Mutating a minibinder against a Pseudomonas transcriptional regulator

Target, a transcriptional regulator from Pseudomonas: MQITLKNANELGALVRLARKAQNIRQDDAAGSIGVSENFLGKVERGSESVQWGKLFQVLDGLGLRLIVDLPDEVESLPGAHDA

Starting binder: SLPESETTTVEAGGKTIIITVTKTTITVTVFDGDTEIATTTLPRDDDYDHLDDVLAFLLKYLPPNDALEAARYFMEIARRVRQ

Structure prediction before any mutation:
């Protein structure tokens, strides 16, 4: 399923929801992903000051995909439809 | 001074959602027309906003973006109700 987000707090809630839906403890998920439990906790609480590389490791490790809906101006660029 | 409780009513996904936040509890109730179809009561904690639990509940009854839209109203009133 896809959800449109507005902020880090909403992403953090979805990270926690995804982990709990897979029945994984926070410490086990952090270990499997390769981040500290404290870091995963920061992500789940919606901290806006997290290292982006580790954030993407968390998202990947829990099966979350980020999709960027590009503005219409990008779709109007020459060659936007050639690929 | 912040209120001790607040209630909001949300129309989303063809359902009526009534959300009440007090100093100690979060209550979310889903109506289909005049019929209550589901309700949940969650604790309210200092360090944990339960947005994931509210979302998990609403996702059972609403399409994903409607569930998140309703959950935003929860966060708005939770911010106004002091613990």
């Amino acid at each position: 399923m896809q959800i449109t987000l507005k902020n880090a707090n909403e992403l953090g809630a979805l990270v926690r929801l995804a982990r709990k839906a897979q029945n994984i403890r926070q410490d086990d998920a952090a270990g499997s992903i390769g981040v500290s439990e404290n870091f995963l906790g920061k992500v789940e609480r919606g901290s806006e000051s997290v290292q982006w590389g580790k954030l993407f490791q968390v998202l990947d490790g829990l099966g979350l995909r980020l999709i960027v809906d590009l503005p219409d101006e990008v779709e109007s660029l020459p060659g936007a439809h050639d690929a | 001074s912040l209120p001790e409780s607040e209630t909001t009513t949300v129309e989303a996904g063809g359902k009526t959602i009534i959300i009440t936040v007090t100093k100690t509890t979060i209550t979310v109730t889903v109506f289909d027309g005049d019929t209550e179809i589901a309700t949940t009561t969650l604790p309210r904690d200092d360090d944990y906003d339960h947005l994931d639990d509210v979302l998990a509940f609403l996702l059972k009854y609403l399409p994903p973006n409607d569930a998140l839209e309703a959950a935003r109203y929860f966060m708005e009133i939770a911010r106004r109700v002091r613990q």

All structures and effects on binding here are computed, resting on how a structure prediction model judges the interface rather than on any measurement.

1. Glycine in place of Pro64 and aspartate in place of Asn65, both in the binder's second helix, produce tighter predicted binding than the starting design. Pro64 rests against the target's Met1 and Ile3, which glycine only grazes, while Asp65 keeps asparagine's hydrogen bond to the backbone of target Thr4. The binder's Leu68 also loses touch with target Leu5. These contacts don't explain the gain, and neither mutation can be credited alone. This mutant becomes the working design.

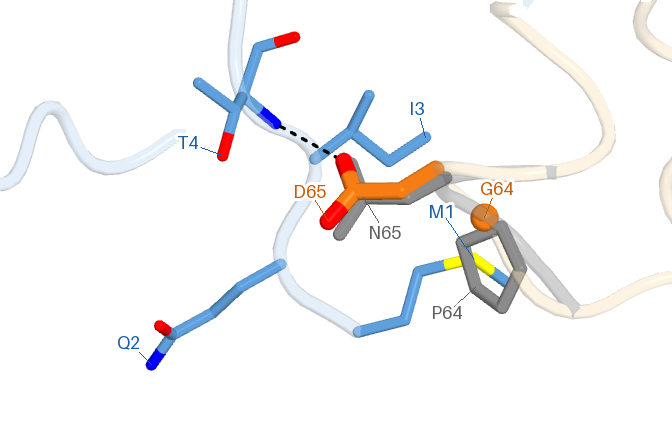
Pro64 to glycine and Asn65 to aspartate beside target Met1, Gln2, Ile3 and Thr4, with old side chains gray, new ones orange and target residues blue. In every panel, a dashed line is a polar contact in that particular model; the description keeps to bonds found in a majority of the models.

2. Histidine in place of Asp65, with asparagine in place of Arg72, is predicted to be strongly affinity-reducing. The model cannot place this mutant reliably. In the working design, Asp65 bonds to the target's Thr4 backbone, and Arg72, further along the second helix, forms a salt bridge with target Glu10 and lies against Lys6 despite their shared charge. Disturbing either anchor could be responsible.

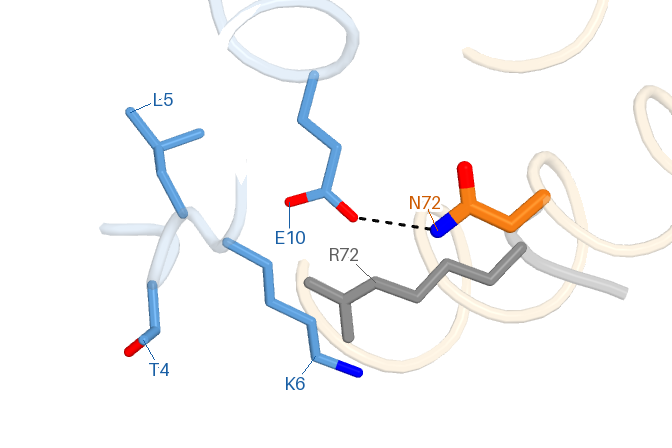
Arg72 to asparagine, with target Thr4, Leu5, Lys6 and Glu10.

3. With serine in place of Leu51, in the first helix, the binder is expected to underperform the working design. Leucine covers the target's Ala13, whereas serine hardly reaches Ala13 or Arg16. Contacts shift elsewhere, including a new salt bridge from binder Asp49 to target Arg16, but this apparently doesn't make up for losing a hydrophobic side chain over the small alanine.

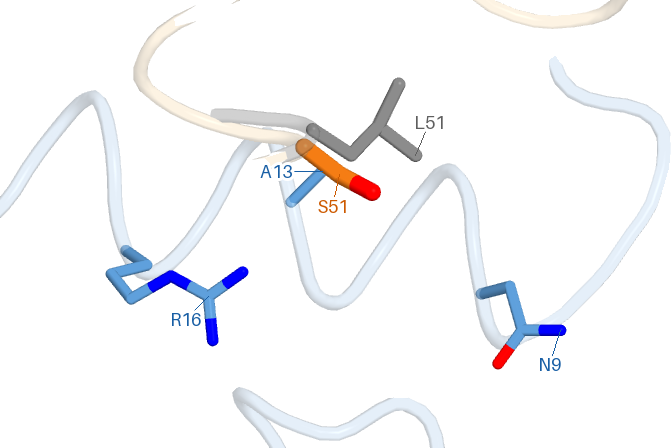
Leu51 to serine, with target Asn9, Ala13 and Arg16.

4. Arginine in place of both Tyr48 and Asp53 gives about the same predicted binding as the working design. Tyr48, in a binder loop, hydrogen-bonds to the target's Arg16 and Lys20, and Asp53, in the first helix, pairs with Lys20. The arginines replace these bonds with positive charge beside positive charge. That ought to hurt, so the contacts don't account for the result, though the original bonds may simply matter little. Neither mutation is kept.

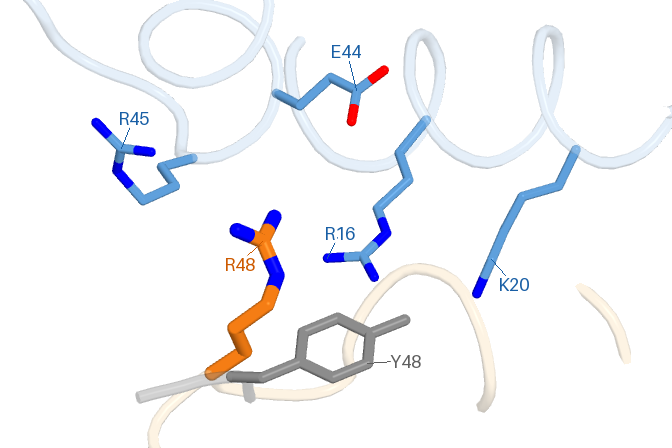
Tyr48 to arginine, with target Arg16, Lys20, Glu44 and Arg45.

5. Glutamine in place of Ala56 comes out as affinity-neutral in the prediction. Both side chains lean from the first helix onto the target's Leu17, and binder Arg72 picks up some packing against target Glu10. There seems to be room for a longer residue here, but glutamine's amide has little to offer a leucine. Alanine stays.

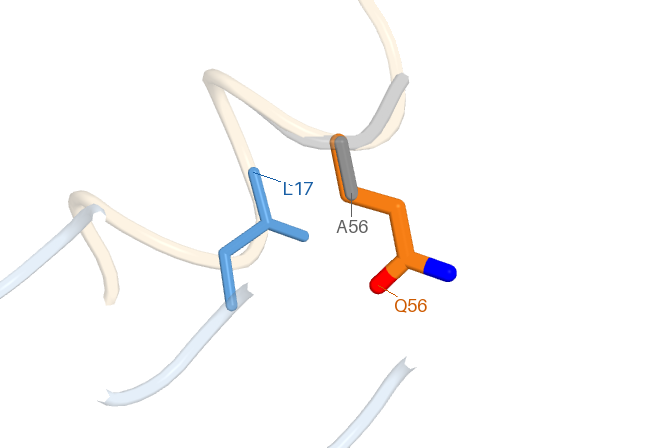
Ala56 to glutamine, with target Leu17.

6. With leucine in place of Asp52, the modelled binder falls far behind the working design. Asp52 sits in the first helix against the target's Ala13, Arg16 and Leu17, and makes salt bridges to Arg16 and Lys20. The mutant has no dependable bound structure. Leucine is roughly similar in shape but uncharged, which suggests that this basic patch needs the carboxylate.

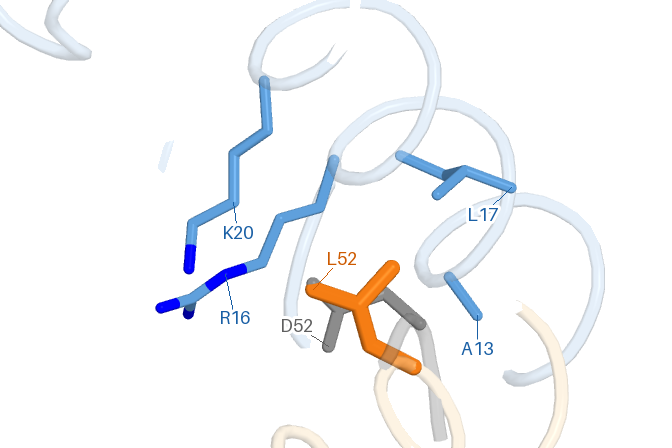
Asp52 to leucine, with target Ala13, Arg16, Leu17 and Lys20.

7. Threonine in place of Asp65 produces much looser predicted binding than the working design, and how the mutant would dock is uncertain. Asparagine and aspartate both reach the backbone of the target's Thr4 from here. Threonine can hydrogen-bond too, but it is shorter and branches next to the main chain, so it may not manage the same geometry.

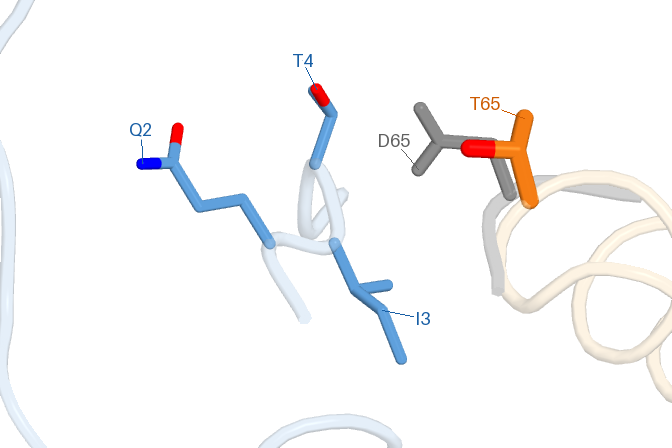
Asp65 to threonine, with target Gln2, Ile3 and Thr4.

8. Methionine in place of Leu55, in the first helix, is computed to be affinity-enhancing. Leucine only skims the target's Ala13, Leu14 and Leu17. Methionine is just as lightly engaged, now with Ile3, Leu14 and Leu17, and binder Ala56 eases away from Leu17. A flexible chain may fit this hydrophobic surface more comfortably, although no firm new contact shows it. Met55 joins the working design.

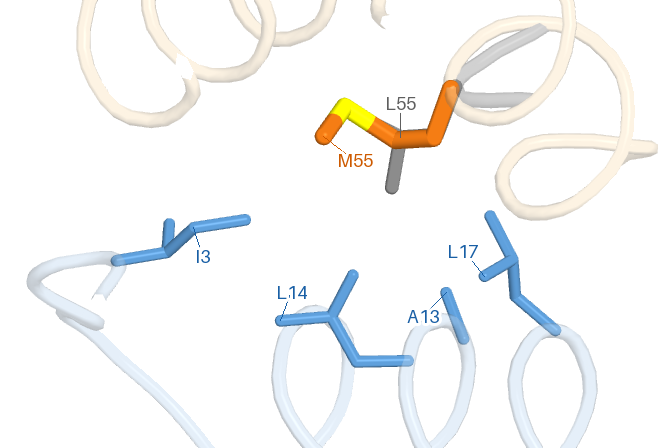
Leu55 to methionine, with target Ile3, Ala13, Leu14 and Leu17.

9. Given leucine in place of Gly64 and threonine in place of Arg72, the binder is predicted to do far worse than the working design. No trustworthy complex emerges. Leucine adds bulk beside the target's Met1 and Ile3, while threonine lacks the charge and probably the reach for arginine's links to target Glu10 and the Thr4 backbone. The two effects can't be separated.

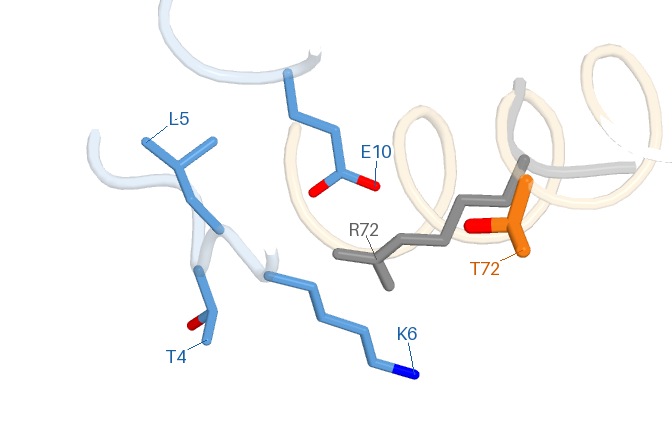
Arg72 to threonine, with the mutant laid onto the earlier design's pose beside target Thr4, Leu5, Lys6 and Glu10.

10. Methionine in place of Leu68, in the second helix, gives tighter modelled binding than the working design. It keeps leucine's contacts with the target's Ile3 and Glu10 and extends to Leu14. Binder Leu51 also meets target Asn9, and Asp65 adds a hydrogen bond to the Thr4 side chain. The longer, unbranched residue probably fills the hydrophobic space better and helps the binder settle. Met68 is carried forward.

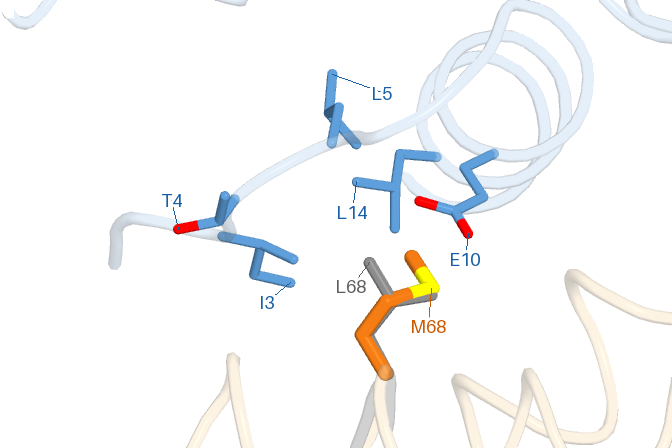
Leu68 to methionine, with target Ile3, Thr4, Leu5, Glu10 and Leu14.

11. The prediction for isoleucine in place of Gly64 is a sharp drop in affinity. Isoleucine makes fuller contact with the target's Met1 and Ile3 than glycine does, but binder Leu59 loses Met1, and Asp65 loses its hydrogen bonds to Thr4. The branched side chain seems to wedge the target's N-terminal loop away, costing more than the extra packing returns.

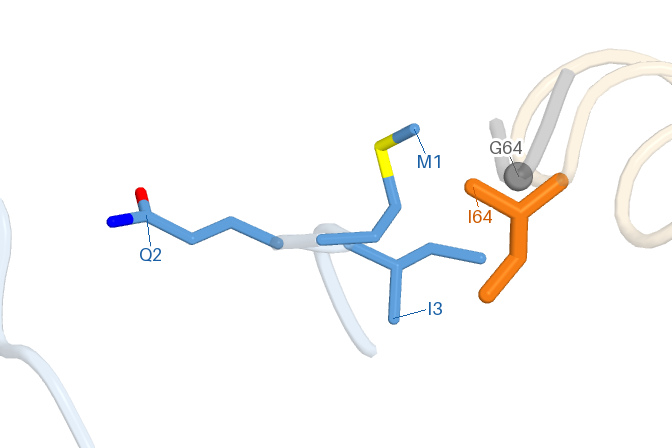
Gly64 to isoleucine, with target Met1, Gln2 and Ile3.

12. With serine in place of Asp49, the binder is expected to underperform the working design by a wide margin. Asp49, in the loop before the first helix, hydrogen-bonds to the target's Asn9, and the mutant's position on the target is unresolved. Serine may be too short to keep that bond, or the aspartate's charge may help hold the loop in place.

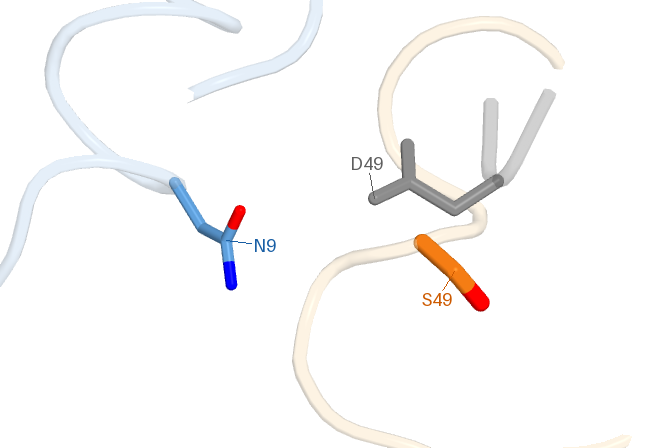
Asp49 to serine, with target Asn9.

13. Histidine in place of Ala56, together with asparagine in place of Arg72, produces far looser predicted binding than the working design. Histidine presses more closely on the target's Leu17. Asparagine offers target Glu10 a hydrogen bond, but gives up the salt bridge and the contacts with Thr4 and Lys6. Binder Asp49 also lets go of target Asn9. Losing arginine is a plausible cause, though histidine may share the blame.

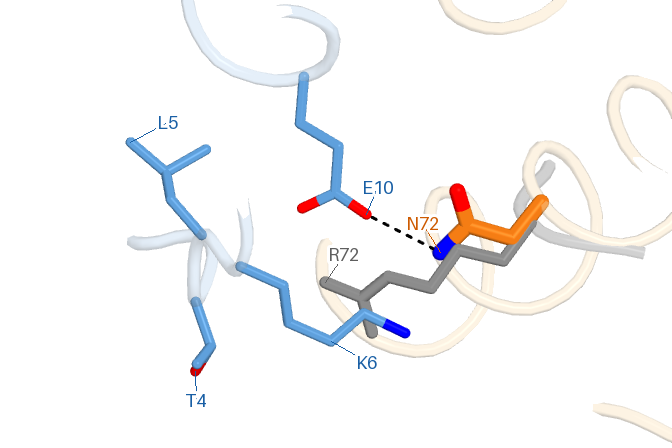
Arg72 to asparagine, with target Thr4, Leu5, Lys6 and Glu10.

14. Tyrosine in place of Met75, in the second helix, is modelled as affinity-reducing. Methionine just brushes the target's Asn9, whereas tyrosine lies against it and forms a hydrogen bond. However, the binder's Asp49 and Leu51 both lose their hold on Asn9, so the ring appears to displace partners that were worth more.

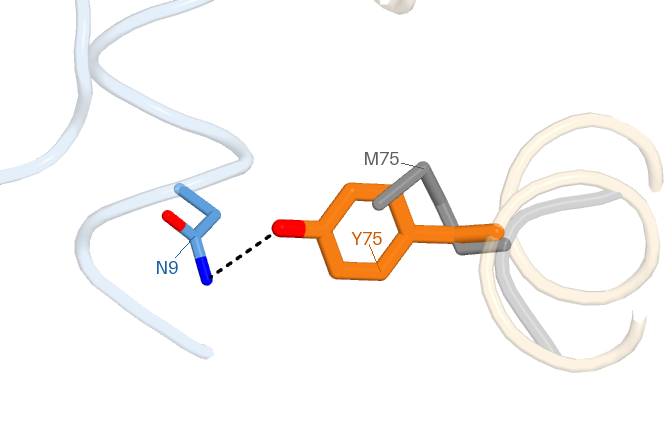
Met75 to tyrosine, with target Asn9.

15. With proline in place of Ala56, the binder trails the working design badly in the prediction. Proline sits closer to the target's Leu17, but binder Asp49 and Leu51 lose target Asn9, and Asp52 loses target Ala13. Since glutamine is tolerated here, size is an unlikely cause. Proline can't donate a backbone hydrogen bond and probably distorts the first helix.

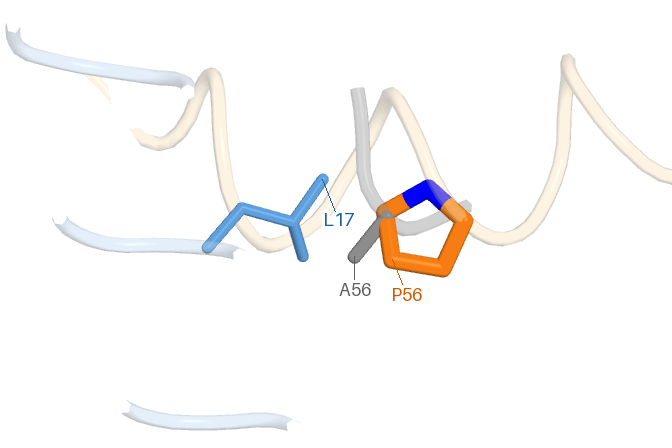
Ala56 to proline, with target Leu17.

16. Phenylalanine in place of Tyr48 and methionine in place of Leu51 give predicted binding roughly equivalent to the working design's. Phenylalanine still lies against the target's Arg16, without tyrosine's hydrogen bond, and methionine still covers target Ala13 while losing Asn9. The hydroxyl looks dispensable, and position 51 seems to accept another sizeable hydrophobic residue. The working design is unchanged.

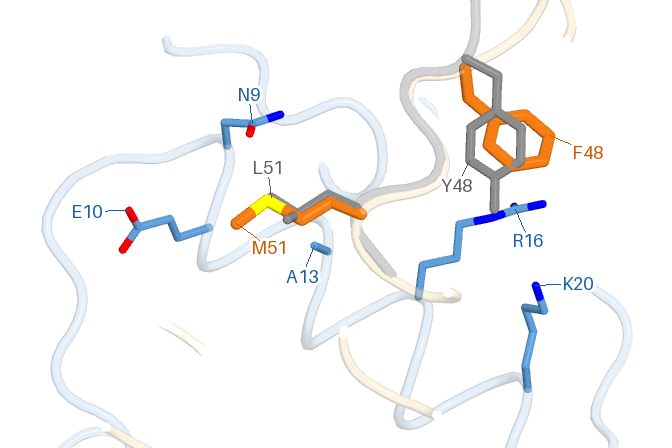
Tyr48 to phenylalanine and Leu51 to methionine, with target Asn9, Glu10, Ala13, Arg16 and Lys20.

17. Tyrosine in place of Gly64 is computed to be strongly affinity-reducing. The model finds no convincing arrangement for the complex, so there are no new contacts to read. As with isoleucine, the likely trouble is too much bulk beside the target's Met1 and Ile3.

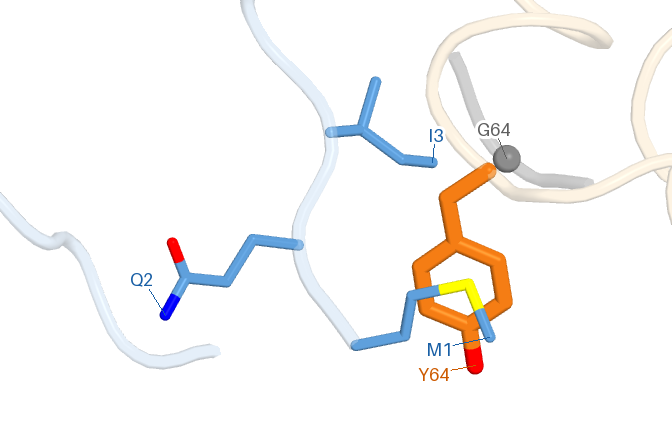
Gly64 to tyrosine, with target Met1, Gln2 and Ile3.

The best design overall is mutant 10, which carries Met55, Gly64, Asp65 and Met68. It is predicted to bind far better than the starting design, and its modelled interface is confident.

Final binder: SLPESETTTVEAGGKTIIITVTKTTITVTVFDGDTEIATTTLPRDDDYDHLDDVMAFLLKYLPGDDAMEAARYFMEIARRVRQ

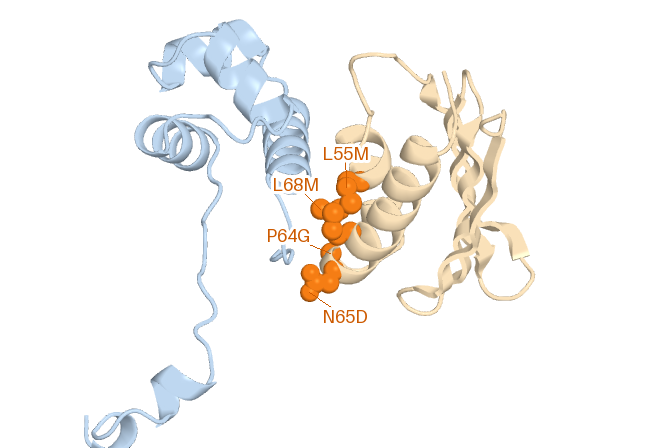
The final complex, with the target pale blue, the binder pale orange and the side chains that differ from the start as orange spheres.

The predictions favor a binder that holds both the target's N-terminal loop and the helix after it. On the helix, they favor aspartate at binder position 52 for the target's Arg16 and Lys20, aspartate at 49 for Asn9, and a hydrophobic residue at 51 over Ala13. Methionines at 55 and 68 suit the surface around target Ile3 and Leu14. At the loop, they favor a compact residue at 64, glycine in the best design, and aspartate at 65 to bond with target Thr4. Arg72, paired with target Glu10, looks worth keeping: every mutant lacking it fares far worse, though each also has a second mutation.

Binder positions 48 and 53 appear more forgiving, and 56 accepts glutamine. The predictions argue against bulk at 64, proline at 56, serine at 49 or 51, leucine at 52, threonine at 65 and tyrosine at 75. On this target, a new contact tends not to pay when it displaces the existing hydrogen bonds to Thr4 or Asn9.